# Side chains at the interface of a minibinder and an ArpU family regulator

The target was an ArpU family transcriptional regulator from Lactobacillus, possibly a single domain of the protein.

Target sequence: MLLELGGAVQLSFDFEIDYEATARKTDRFLERDLERCLRYSGKHRTDLASPKFDATGATGSHDNTVELKVVRGIDAEAIVQAVALTIDNCSSSGRQPFKQILVARYIHQLPEWAVAEKIGYSTARTRVLKKQALNEFADRFEFYQKKFKIAPIELHIFKN

Starting binder, 91 residues: MSELENMKITKESLEVNGPLYKVLLRAFKRLQKEEGLSREEAKVLVVEEVSEEMNLEQQKQFLVAYFELKGQPEAAEAARKYFEEEIKKAQ

The site joined the two ends of the target chain. Near the N-terminus, a loop presented L11, S12, F13, D14, F15 and E16. The C-terminal part supplied the helical residue E142 and a loop bearing E154, H156, F158, K159 and N160. The surface thus mixed hydrophobic side chains with acidic ones and exposed backbone. The binder met it with four helices and the loop preceding helix 1.

None of these binders was made or assayed; all structures and binding effects were computed. Each mutant was compared with the working design, the best sequence up to that point.

## 1. Y82R

Y82R was predicted to be neutral for binding. In binder helix 4, the tyrosine had packed against target L5, and arginine kept that contact, plausibly through the aliphatic part of its side chain. Binder Y66 lost its contact with target F13 at no evident cost. The mutation was not kept.

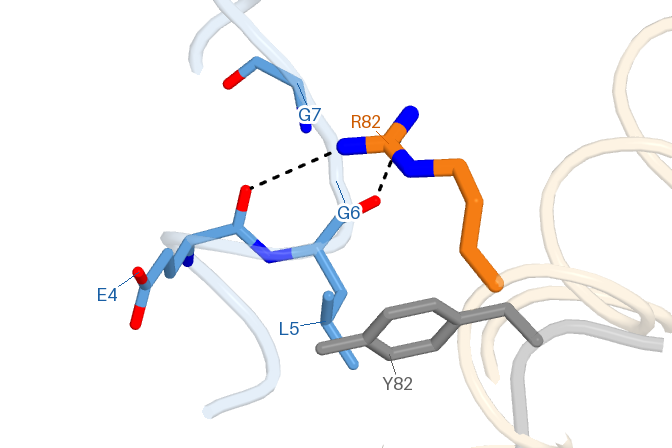
Y82R near target E4, L5, G6 and G7, with the old side chain in gray, the new one in orange and target residues in blue. These views use one predicted model apiece and draw its polar contacts as dashes; the discussion ignores those that don't recur across predictions.

## 2. Y21M

According to the structural model, Y21M greatly decreased binding to the target. The tyrosine, in binder helix 1, had packed against target F13, F15 and K159 while hydrogen bonding to the backbone of E16 and K159. It therefore tied the two ends of the target together. Methionine has neither a ring nor a hydroxyl, which may explain why the mutant could not be placed reliably on the target. Y21 stayed.

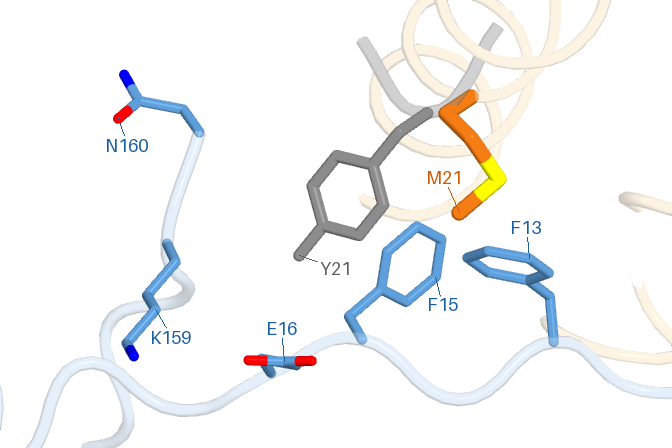
Y21M laid onto the earlier design's pose, beside target F13, F15, E16, K159 and N160.

## 3. Q32E

Relative to the working design, Q32E was predicted to bind worse. The glutamine in binder helix 1 had formed a hydrogen bond with target E154. Glutamate has almost the same shape, but it put a negative charge close to that carboxylate. Trading a hydrogen bond for repulsion was the likely cause, and the mutation was discarded.

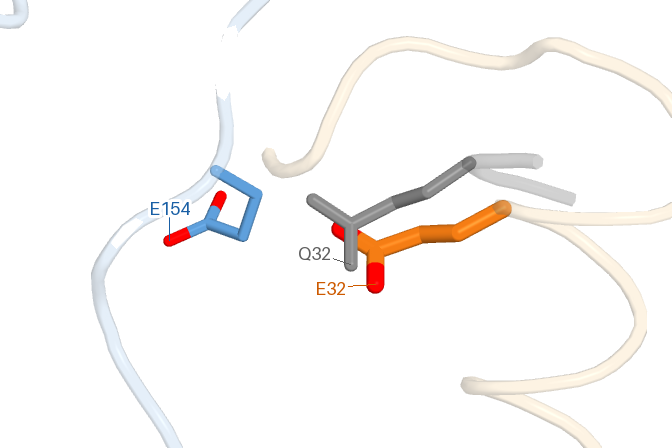
Q32E beside target E154.

## 4. V16I

Once V16I was in the sequence, predicted affinity was far lower. The valine, in the binder loop before helix 1, had rested against target E16 and K159. With isoleucine, no dependable binding pose emerged. The extra methylene may have crowded a close fit, although there was no trustworthy structure in which to check this. Valine was retained.

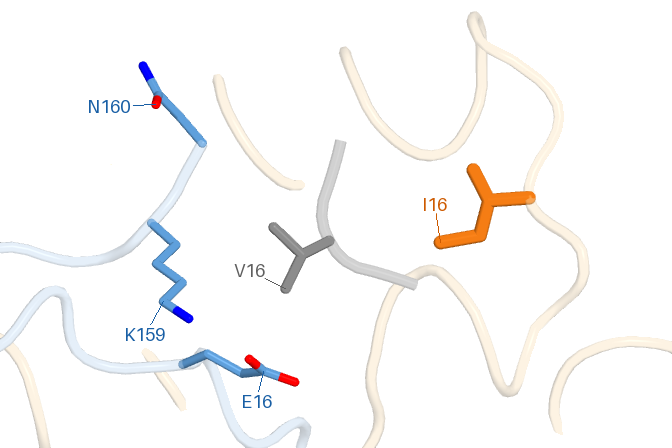
V16I laid onto the earlier design's pose, with target E16, K159 and N160.

## 5. N17T

With N17T applied, modelled binding to the target was sharply reduced. This binder loop residue had only grazed target N160, yet the mutant had no convincing pose. So slight a contact did not explain the loss. Asparagine can adopt backbone angles that β-branched threonine disfavors, so loop shape was one possible cause. N17 stayed.

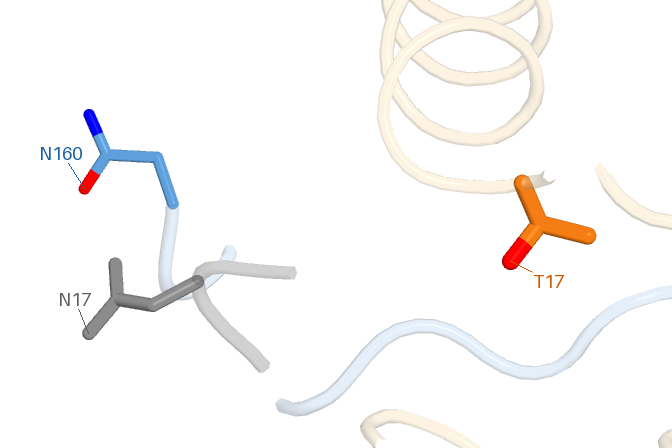
N17T laid onto the earlier design's pose, near target N160.

## 6. Y21L

Y21L was predicted to be strongly unfavorable for binding. Leucine, like methionine, left the position of the binder on the target uncertain. It could offer neither the tyrosine's flat surface to target F13, F15 and K159 nor its hydrogen bonds to the target backbone. Hydrophobicity alone appeared insufficient, though neither mutant separated the role of the ring from that of the hydroxyl. Tyrosine was again retained.

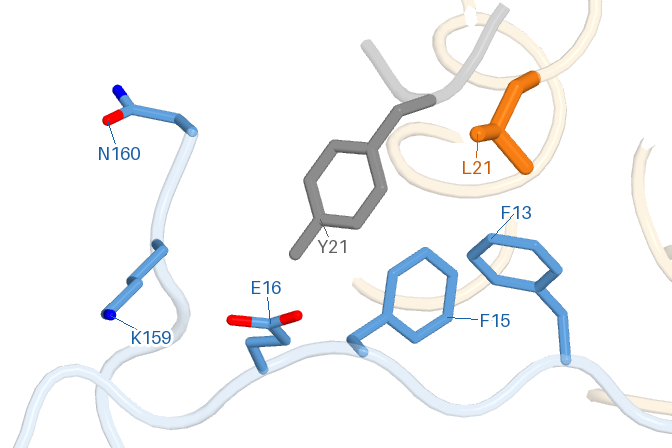
Y21L laid onto the earlier design's pose, among target F13, F15, E16, K159 and N160.

## 7. A78T

According to the structural model, A78T left binding essentially unaffected. Neither alanine nor threonine at this position in binder helix 4 touched the target consistently. Elsewhere, binder F83 gained a contact with target L3, and binder R39 lost its salt bridge to target E154, with no clear net effect. The mutation was not adopted.

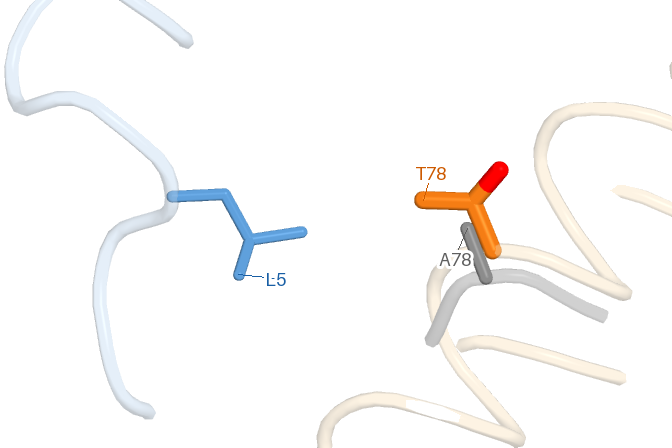
A78T with target L5.

## 8. R39M

Relative to the working design, R39M was predicted to bind better. In binder helix 2, arginine had formed salt bridges with target E142 and E154, hydrogen bonded to H156, and packed against H156 and F158. Methionine gave up the salt bridges and the bond to H156 but preserved the packing. A backbone hydrogen bond now linked this position to E142, and neighboring binder S38 also bonded to E142.

A salt bridge must repay the cost of stripping water from its charges. Methionine may have covered the target's rings without that cost. R39M was carried into the working design.

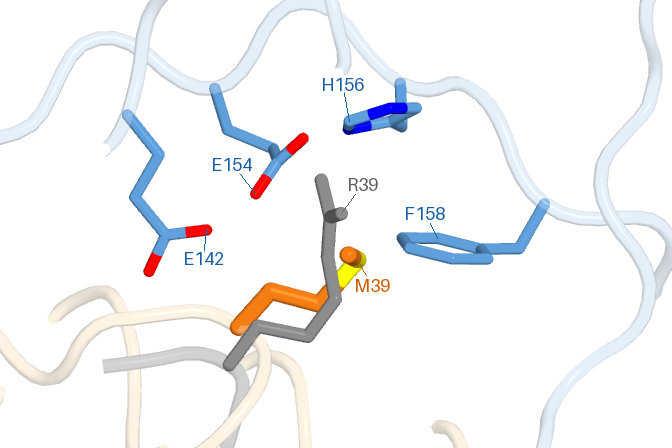
R39M with target E142, E154, H156 and F158.

## 9. V44S

Once V44S was added to the R39M design, predicted affinity was about the same. The valine in binder helix 2 had touched target Q10 and S12, whereas serine reached only Q10. Binder L69 also lost contact with target F13. With polar target residues as its partners, position 44 perhaps had little need of a hydrophobic side chain. The working design kept valine.

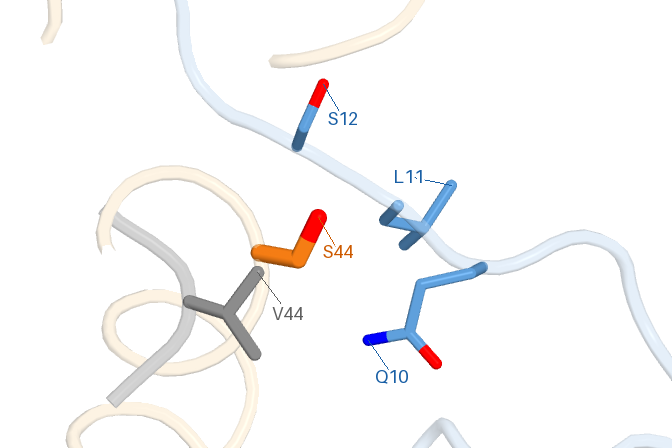
V44S alongside target Q10, L11 and S12.

## 10. L14H

With L14H applied, predicted binding fell steeply. The leucine, in the same binder loop as V16 and N17, had packed against target F13. The histidine mutant yielded no reliable arrangement of the complex. A polar, planar imidazole was probably a poor replacement in the hydrophobic cluster around that phenylalanine. L14 stayed.

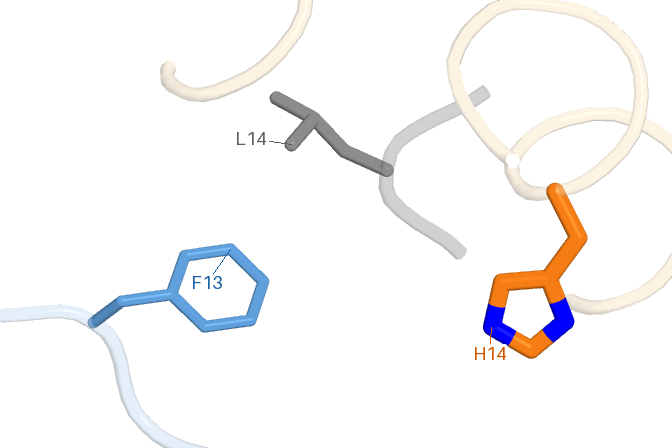
L14H laid onto the earlier design's pose, next to target F13.

## 11. L63I

L63I was neutral for binding in the prediction. In the R39M design, this leucine of binder helix 3 lay against target L2; isoleucine lay against L3 and L11 instead. One set of leucine contacts replaced another, suggesting that the target's N-terminus could settle in more than one way. The mutation was not kept.

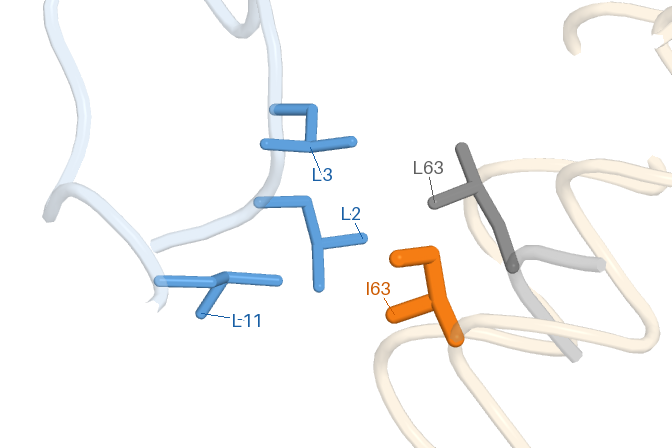
L63I among target L2, L3 and L11.

## 12. L69F

According to the structural model, L69F made little difference to binding. Both side chains at this position in binder helix 3 packed against target F13. In the mutant, binder Y66 lost its own contact with F13, and binder V44 lost target S12. The larger ring seemed to rearrange the packing without improving it, and leucine remained.

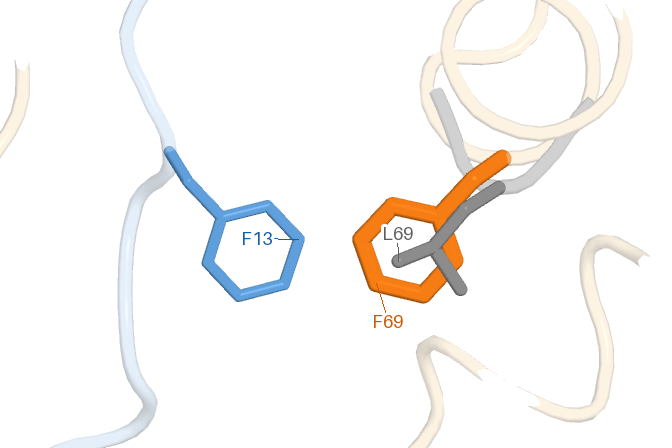
L69F beside target F13.

## 13. F83L

Relative to the working design, F83L was expected to bind about equally well. Phenylalanine in binder helix 4 had touched target L2, while leucine touched L5, and binder K43 gained packing against target F13. As at position 63, one hydrophobic partner near the target's N-terminus appeared to serve as well as another. F83 stayed.

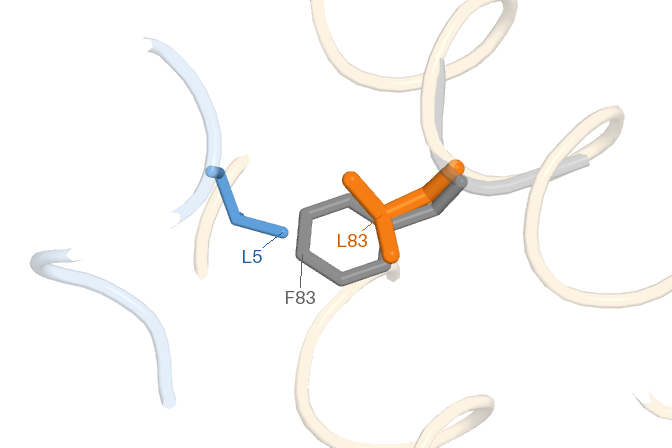
F83L near target L5, with the old binder laid onto the new pose.

## 14. Q32R

Once Q32R joined R39M in the sequence, predicted affinity was higher. Glutamine's hydrogen bond to target E154 gave way to salt bridges with both E142 and E154. Binder S38 lost its bond to E142, while binder V16 gained contact with target N160 and binder K43 with target F13.

Position 32 appeared to read the charge of this acidic patch: glutamate fared worse than glutamine, and arginine better. The glutamates that R39 had once engaged again had a positive partner, now with methionine covering the nearby rings. Q32R was tested only alongside M39, so its benefit might depend on that residue. The working design became Q32R/R39M.

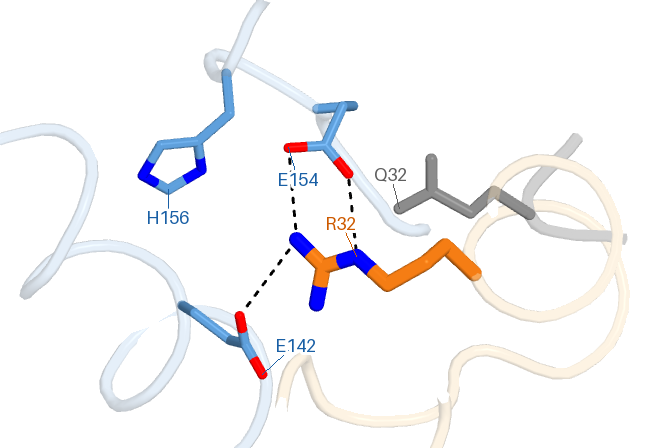
Q32R with target E142, E154 and H156.

## 15. L63I

With L63I applied to Q32R/R39M, binding was predicted to be maintained. Binder L63 here touched target L2, L5 and L11, and isoleucine retained only L11. New contacts from binder E48 to target L2 and from binder Y66 to target S12 may have compensated. The mutation again offered no clear advantage and was left out.

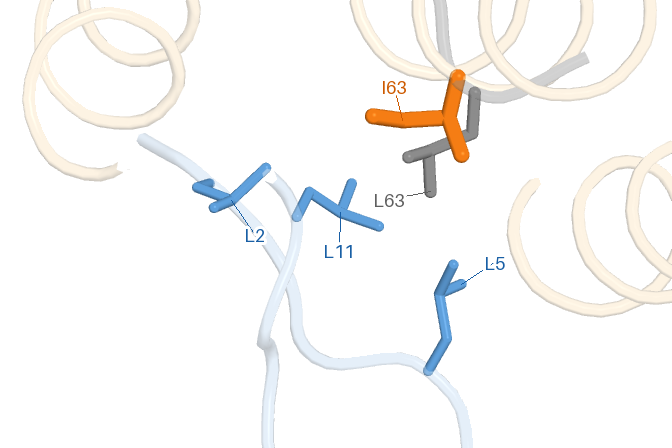
L63I with target L2, L5 and L11.

## 16. L69F

L69F was predicted to be neutral for binding in Q32R/R39M as well. Binder L69 had packed against target F13, but this time phenylalanine made no consistent contact with the target. The similar outcome with and without that contact suggested that position 69 contributed little. Leucine was kept.

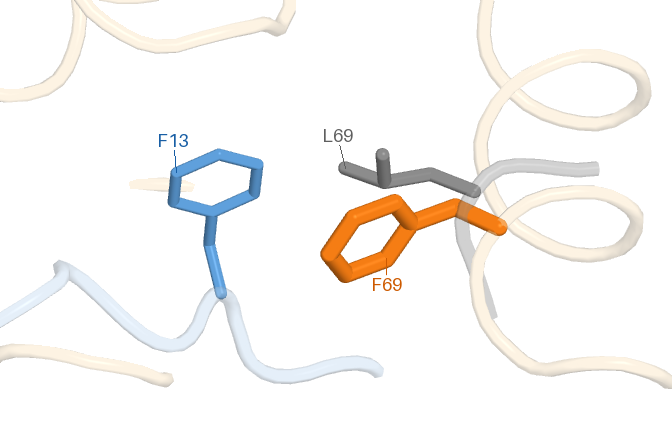
L69F in the Q32R/R39M design, near target F13.

## What the predictions favor

The best design was Q32R/R39M, which had a confidently modelled interface and was predicted to bind far better than the starting binder.

Final sequence: MSELENMKITKESLEVNGPLYKVLLRAFKRLRKEEGLSMEEAKVLVVEEVSEEMNLEQQKQFLVAYFELKGQPEAAEAARKYFEEEIKKAQ

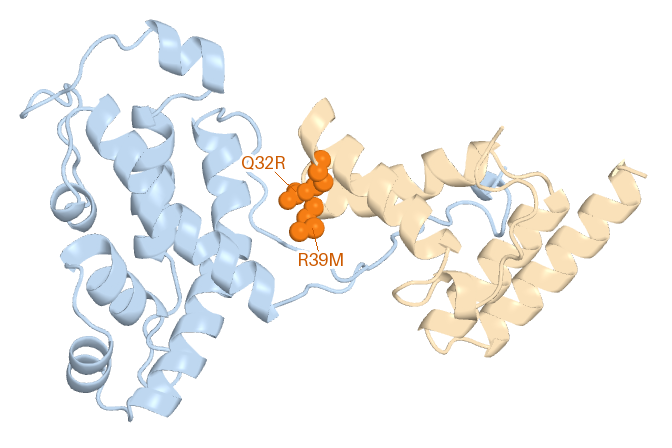
The final complex, with the target in pale blue, the binder in pale orange and the side chains that differ from the start as orange spheres.

The predictions favored a hydrophobic surface over target F13, F15 and F158, supplied by binder L14, Y21, L24, L25, F28, V46 and V47, though only L14 and Y21 of these were varied. Position 21 favored tyrosine, which both packed and hydrogen bonded to the target backbone. The preceding loop favored leucine at 14, valine at 16 and asparagine at 17. Binder K43 and K70, also untested, paired with target D14.

Near the target's C-terminus, the models preferred a positive side chain at binder position 32, facing E142 and E154, and an uncharged, flexible one at 39, against H156 and F158. Binder positions 44, 63, 69, 78, 82 and 83 tolerated the substitutions tried but gained nothing from them. The changes to avoid, on these predictions, were a negative charge at 32, a purely aliphatic replacement for Y21, a polar ring at 14, and even modest substitutions at 16 and 17.